# Shaping a minibinder for an AraC effector-binding domain

The target is a bacterial AraC effector-binding domain-containing protein: MSTQNAQDYEVKAGFEKLDGFTVVGLSVITDNESGADAINQIWEDFFEKQVGQQVEDIRENDFIYAVYSDYEGDHTKPYRFTLGYKLKDAQAAVPDGLHTVVTETADYAMLSAAGEQPKALVEAWTAIWQSDLDRRFTTDFEIYGPRFFEEGLNEILLCIGVNNTEE

The starting design is a minibinder of 72 residues: MDFYQIYAVKRLVIQIRYHMDKFDSKLPKLSKADEEEREELIEELIEIFNKIMDLISELIELLEEIEEEDNQ

In silico complex, binder last:
Amino acid sequence: MSTQNAQDYEVKAGFEKLDGFTVVGLSVITDNESGADAINQIWEDFFEKQVGQQVEDIRENDFIYAVYSDYEGDHTKPYRFTLGYKLKDAQAAVPDGLHTVVTETADYAMLSAAGEQPKALVEAWTAIWQSDLDRRFTTDFEIYGPRFFEEGLNEILLCIGVNNTEE
Amino acid sequence: MDFYQIYAVKRLVIQIRYHMDKFDSKLPKLSKADEEEREELIEELIEIFNKIMDLISELIELLEEIEEEDNQ
């Protein structure tokens, strides 16, 4: 069983298996055509509602996770976007008004989007959409950790659920 | 303002809001800290605030650049 935190995100050749985890936060159903405004609004709401303080005693770390889930199909169809913190205990009672999502235990392609934002993140997602990657379309997530908030790298880590056909 | 300019501003605001949240969560602990804990906590608070100031400076520079482009 592996622990998943910012220091464990070194990208390796091939795919990396990650255990599922639960994220608690704010959620919206959106799509890639109109989603920038909805995603930006959820970030504003996240801080205005003090989600971090609400879950301070039940979250595992200070990383903020953006989880893409409940895909209606491929990247051209609606999905659920959840912004939140990883729970220490998946069974923890959560504050009223917050949503939980569970990421899938699966193989993930891990990518780094660092430097000039939002350009780096947009380019990373564009490369994924144009790739031959055999995506599962169950859960994908972005990790906003110390490399984004503290170290000046503006680095966001993308974890893309895939069907691993190698070995 | 184009898409990249708008969201570059918003990303800086997100980073500023994050550090303000950290500052706010740590500040009340000053009243309960012993001398050694207080010294360490003050150093942490100063570091967080310096990061906020750097981000605010970066945001001001970005907004000034956008204003110049709009006037040209």
């Amino acid at each position: 069983m592996s622990t998943q935190n910012a220091q464990d995100y070194e990208v390796k050749a091939g795919f990396e298996k990650l255990d599922g985890f639960t994220v608690v936060g704010l959620s919206v159903i959106t799509d890639n055509e109109s989603g920038a405004d909805a995603i930006n609004q959820i970030w504003e709401d996240f801080f205005e509602k003090q989600v971090g303080q609400q879950v301070e005693d039940i979250r595992e770390n200070d990383f903020i996770y953006a989880v893409y889930s409940d895909y209606e199909g491929d990247h051209t169809k609606p999905y659920r976007f959840t912004l939140g913190y990883k729970l220490k205990d998946a069974q923890a009672a959560v504050p009223d008004g917050l949503h939980t999502v569970v990421t899938e235990t699966a193989d993930y392609a891990m990518l780094s989007a660092a430097g000039e934002q939002p350009k780096a993140l947009v380019e990373a997602w564009t490369a994924i959409w144009q790739s031959d990657l055999d995506r599962r379309f169950t859960t994908d997530f972005e990790i906003y950790g110390p490399r984004f908030f503290e170290e000046g790298l503006n680095e966001i880590l993308l974890c893309i659920g895939v069907n691993n056909t190698e070995e | 303002m184009d898409f990249y300019q708008i969201y570059a501003v918003k990303r800086l605001v997100i980073q500023i809001r994050y550090h303000m949240d950290k500052f706010d969560s740590k500040l009340p602990k000053l009243s309960k800290a012993d001398e050694e804990e207080r010294e360490e906590l003050i150093e942490e608070l100063i570091e967080i605030f310096n990061k906020i100031m750097d981000l605010i400076s970066e945001l001001i520079e970005l907004l000034e650049e956008i204003e110049e482009e709009d006037n040209q």

The site on the target includes the hydrophobic residues W43, F47, I64, P118, F148 and F149, the polar residues N40, Q53 and N154, and acids such as D37, E56, D62 and E150. The binder meets it mainly through helix 1, while K51 on helix 2 reaches target E150.

All structures and binding outcomes described here come from computation, not from measurement. Each variant makes one replacement in the template, meaning the best design so far.

## Helix 1, from target N40 to E150

D21N leaves predicted affinity about where it is. The binder's aspartate hydrogen-bonds to target Q53, whereas asparagine only grazes Q53 and F47. Neither that bond nor the negative charge seems essential, and the template keeps D21.

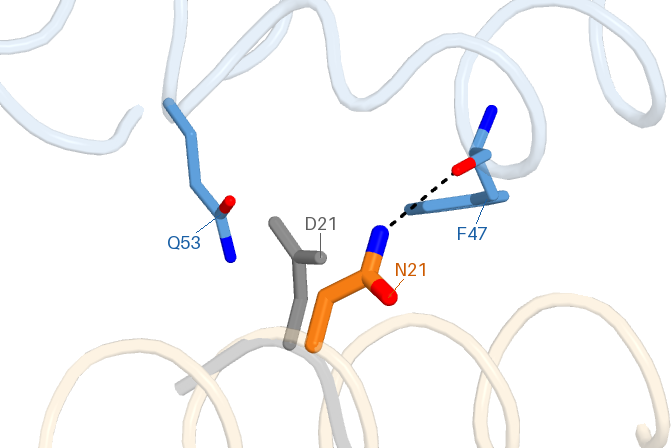
D21N beside target F47 and Q53, with the old side chain in gray, the new one in orange and target residues in blue. The close-ups each come from a single predicted structure, whose polar contacts are dashed; the text follows the consensus of the predictions, so the two can differ.

With K22Y, predicted affinity falls sharply. Binder K22 forms a salt bridge with target E150, which a neutral tyrosine cannot reproduce. Losing that charge pairing is a plausible cause, but the variant gives no reliable model of the complex to check it against. K22 stays.

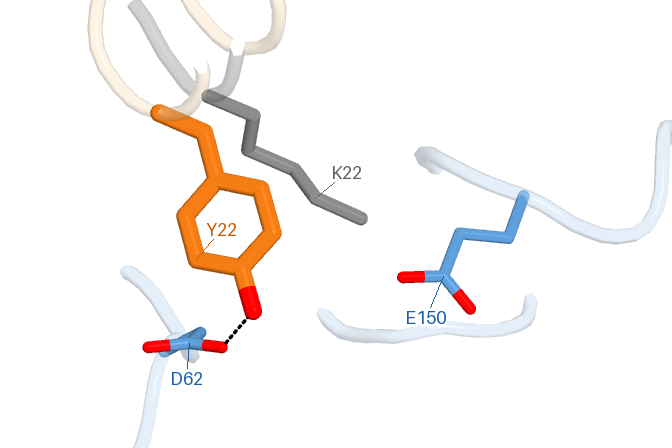
K22Y with target D62 and E150.

Y18I is strongly disfavored by the calculation. The binder's tyrosine ring nestles against target F47, I64 and F149. Isoleucine is hydrophobic too, but it is shorter and branched, and probably cannot span the same surfaces. Its own contacts are unknown because the variant cannot be placed with confidence, and the template keeps Y18.

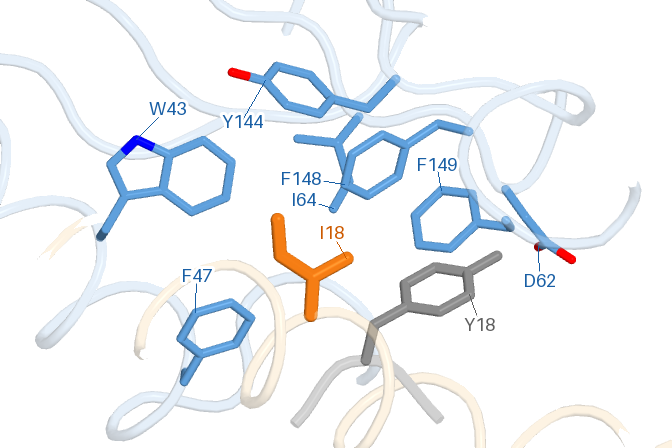
Y18I among target W43, F47, D62, I64, Y144, F148 and F149.

K10Q is computed to be roughly neutral. Lysine rests against target N40, and glutamine keeps that contact while adding a hydrogen bond to it. Binder I14 also picks up target F47. A new hydrogen bond may bring little when both partners could bond to water instead. The replacement is not carried forward.

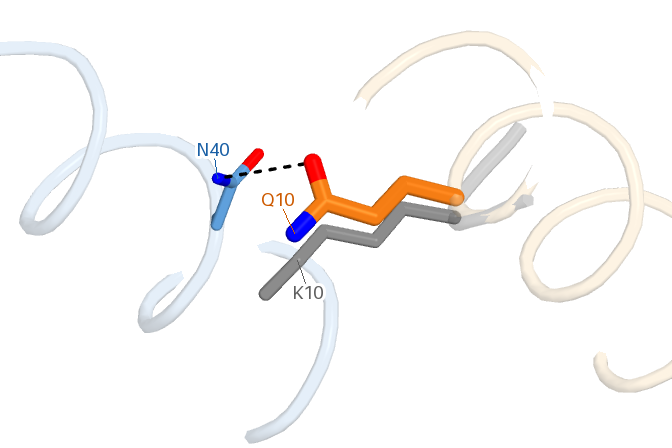
K10Q next to target N40.

## Helix 2 and target F149

Predicted affinity rises with L55F. The leucine on helix 2 has no consistent contact with the target, but phenylalanine reaches target F149, suggesting that the larger ring covers hydrophobic surface that leucine misses.

Helix 1 gains contacts as well: K10 forms a salt bridge with target E44, I14 meets target F47, and Y18 hydrogen-bonds to the backbone of target D62. These may share in the benefit. The L55F variant becomes the template.

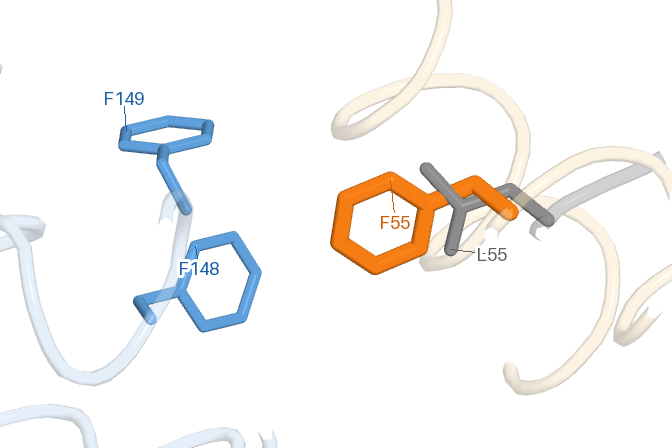
L55F with target F148 and F149.

## Along target W43, F47 and Q53

The R17H variant is expected to be a weaker binder. Both arginine and histidine lie against target F47, so the contacts do not explain the difference. Arginine's length or more dependable positive charge may matter, and R17 is retained.

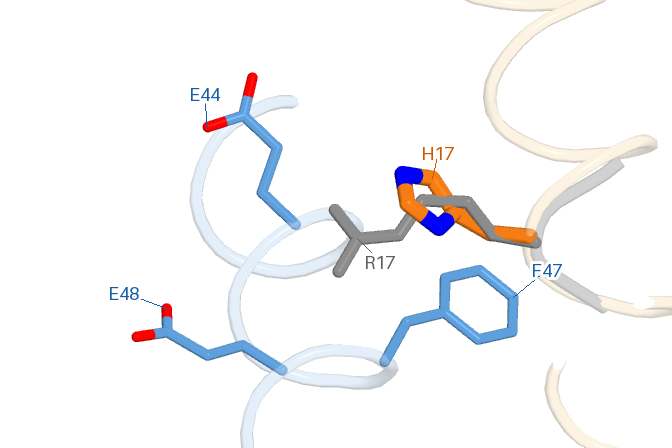
R17H near target E44, F47 and E48.

S25D is computed to be unfavorable. The serine, far along helix 1, only brushes target Q53 and E56. Aspartate puts a negative charge close to that of E56, so repulsion is the likely cost. The template keeps its serine.

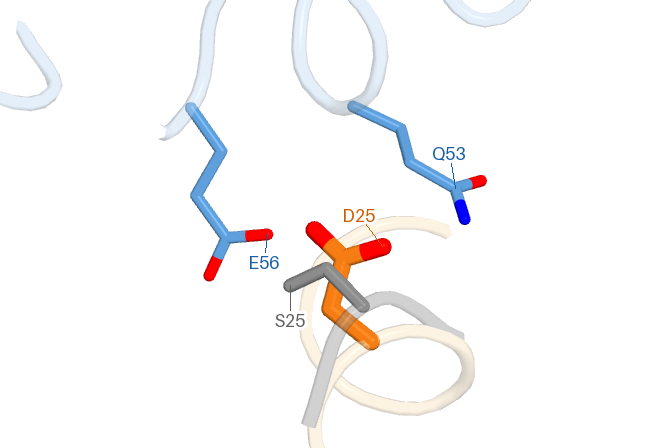
S25D opposite target Q53 and E56.

At the same position, S25G makes little difference to predicted affinity and is not adopted. Glycine has just a glancing contact with target Q53. Since removing the side chain is tolerated, the trouble with aspartate appears to come from what it adds.

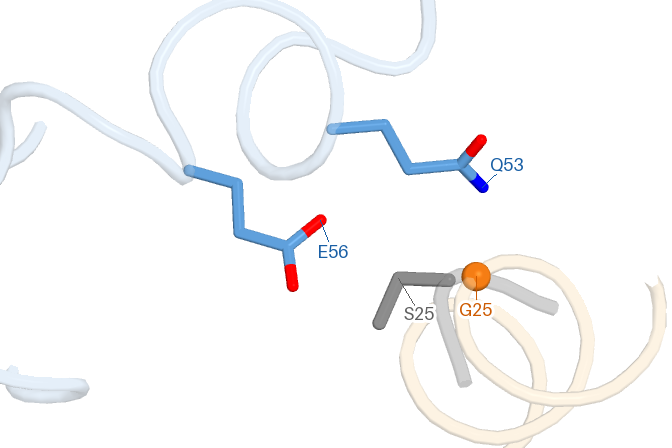
S25G with target Q53 and E56.

I14W is far inferior by the score. Binder I14 sits against target W43 and F47, and tryptophan touches both while extending to N40. Elsewhere, binder K22 gains a salt bridge with target D62, but binder Y4 loses target P118. The bulky ring may shift how helix 1 lies in the site, at a cost the added contacts do not repay. I14 stays.

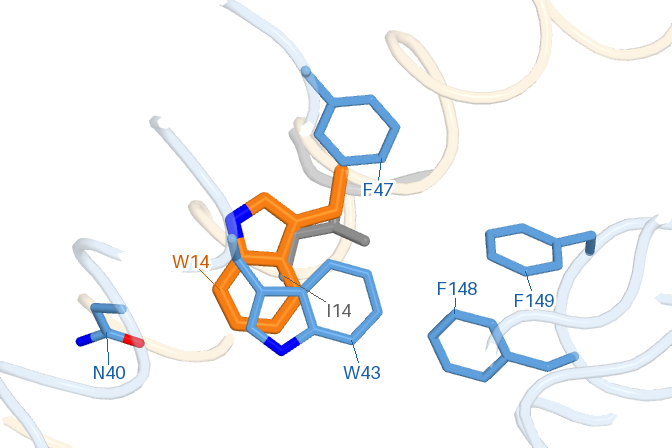
I14W among target N40, W43, F47, F148 and F149.

## Target P118 and the F148 to N154 stretch

Predicted affinity falls with Y4S. Near the start of helix 1, tyrosine leans on target P118 and K119, while serine scarcely reaches P118. The hydrogen bonds from binder Y7 to target D37 and from binder R11 to target N154 also disappear. The large ring probably helps seat this end of the helix, and it is kept.

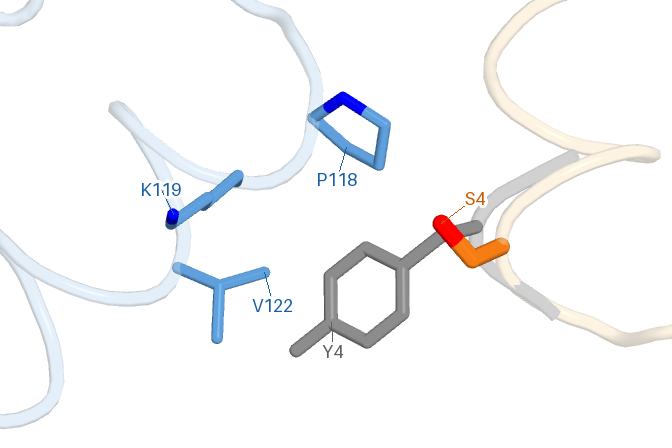
Y4S beside target P118, K119 and V122.

The calculation disfavors Q15K. Like glutamine, lysine contacts target F148 and hydrogen-bonds to its backbone and to N154, so the local contacts offer no explanation. Farther away, binder D21 gains target F47, but binder Y7 loses its bond to target D37, K10 its salt bridge with target E44, and K51 its close packing with target E150. The cost may be spread across the interface. Q15 remains.

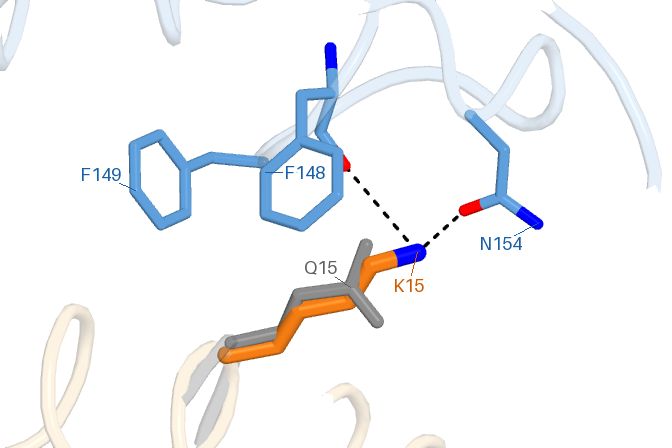
Q15K with target F148, F149 and N154.

K51Y, on helix 2, is computed to be favorable. Lysine both touches target E150 and forms a salt bridge with it, and tyrosine keeps the contact without the charge pairing. Meanwhile binder Y7 meets target A36, binder H19 settles against target F149, and binder K22 gains a salt bridge with target D62.

A better overall fit may outweigh the lost salt bridge, especially as binder K22 still pairs with target E150. This variant becomes the template, carrying K51Y/L55F.

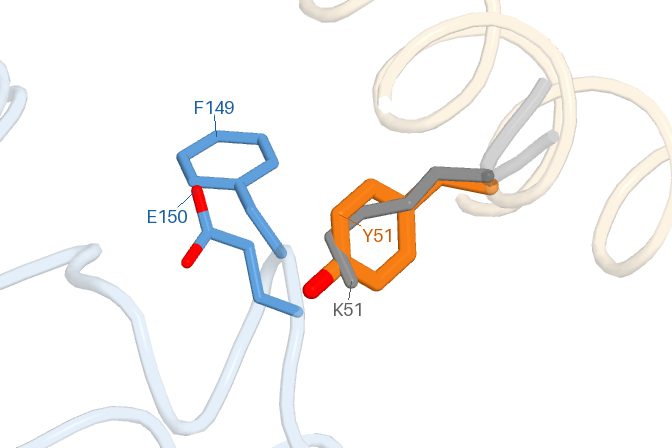
K51Y next to target F149 and E150.

## The target helix bearing N40 and W43

The I14R variant is expected to be a much weaker binder. It puts a long, charged side chain where isoleucine meets target W43 and F47, and no trustworthy bound arrangement emerges. Together with I14W, this suggests that the position needs a side chain that is both compact and nonpolar. The template is unchanged.

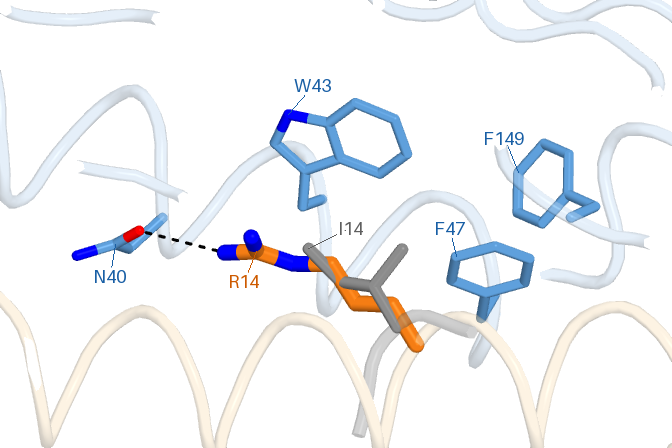
I14R among target N40, W43, F47 and F149.

Y7Q comes out about level with the template by the score. Tyrosine contacts target A36, N40 and P118 and hydrogen-bonds to D37. Glutamine keeps P118 and bonds to N40 instead, while binder F3 takes up target A36 and binder R11 loses target Q117. These exchanges appear to balance, so the bond to target D37 looks dispensable. Y7 is left in place.

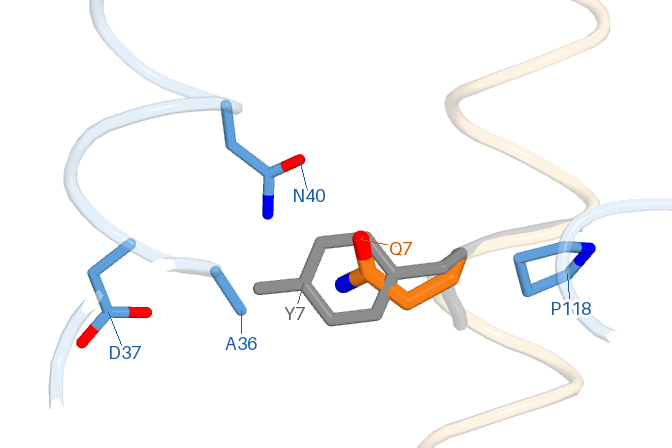
Y7Q with target A36, D37, N40 and P118.

## Around target Q53 and F149

P28K is neither favored nor disfavored by the calculation. Proline makes no lasting contact with the target, whereas lysine hydrogen-bonds to target Q53, and binder S25 gains a bond to target E56. As with K10Q, extra polar contacts seem to be worth little, and the template keeps P28.

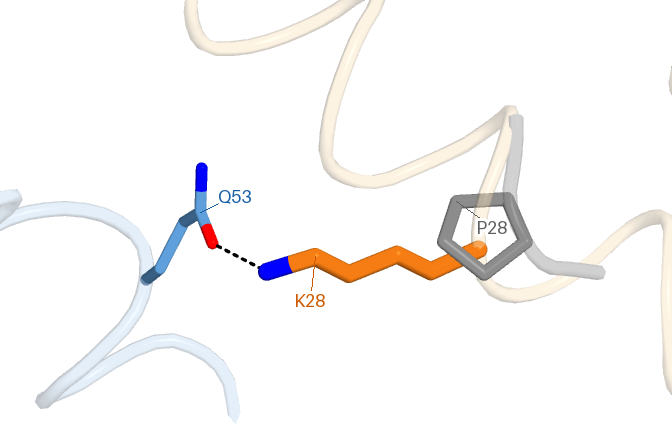
P28K near target Q53.

With F55S, predicted affinity falls. Serine gives up the ring's contact with target F149. Binder Y7 also loses target A36 and D37, and binder R11 loses target Q117. Neither leucine nor serine holds a target contact from position 55, which supports the idea that phenylalanine's reach is what helps. F55 is retained.

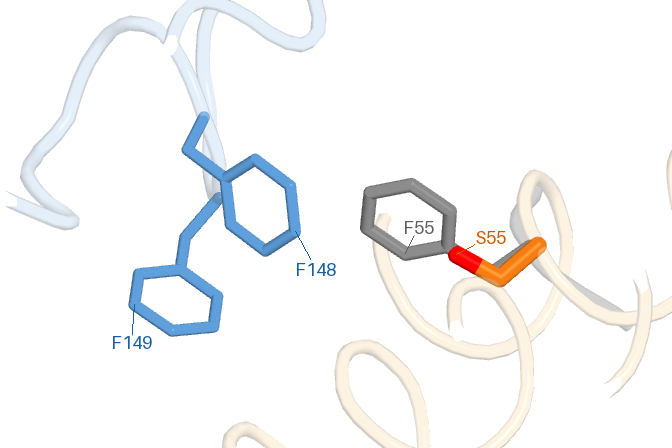
F55S beside target F148 and F149.

D21L is computed to be highly unfavorable. The hydrogen bond to target Q53 gives way to contacts with target F47 and Q50, and binder Y7 loses target A36. The missing bond is unlikely to be the whole cause, because asparagine loses it without a clear penalty. The position may prefer a small polar side chain, though the contacts do not account for so large a drop. D21 stays.

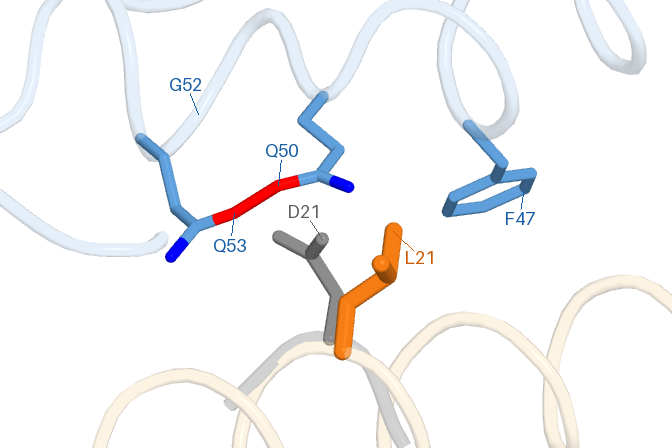
D21L with target F47, Q50, G52 and Q53.

## The whole interface

The best design is K51Y/L55F, which has a confidently modelled interface and higher predicted affinity than the start: MDFYQIYAVKRLVIQIRYHMDKFDSKLPKLSKADEEEREELIEELIEIFNYIMDFISELIELLEEIEEEDNQ

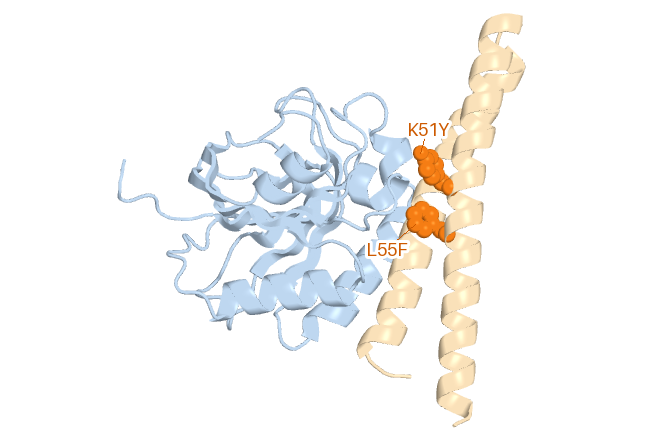
The final complex, with the target in pale blue, the binder in pale orange and the side chains that differ from the start as orange spheres.

The predictions favor a binder whose helix 1 closely fits the target's aromatic residues. That means a compact hydrophobe at position 14 against target W43 and F47, and an aromatic ring at 18 against target F47, I64 and F149. They also favor a large ring at position 4 over target P118 and K119. Helix 2 contributes through aromatic side chains, with F55 on target F149 and Y51 on target E150.

Around this core, the preferred binder residues are a positive K22 between target D62 and E150, Q15 at the backbone of target F148, R17 along target F47, and a small polar residue at 21. Binder positions 7, 10 and 28 tolerate the polar replacements tried, though new hydrogen bonds there bring no clear predicted gain.

The calculations argue against bulk or charge at binder position 14, smaller side chains at 4, 18 or 55, leucine at 21, tyrosine at 22, and an acid at 25 facing target E56.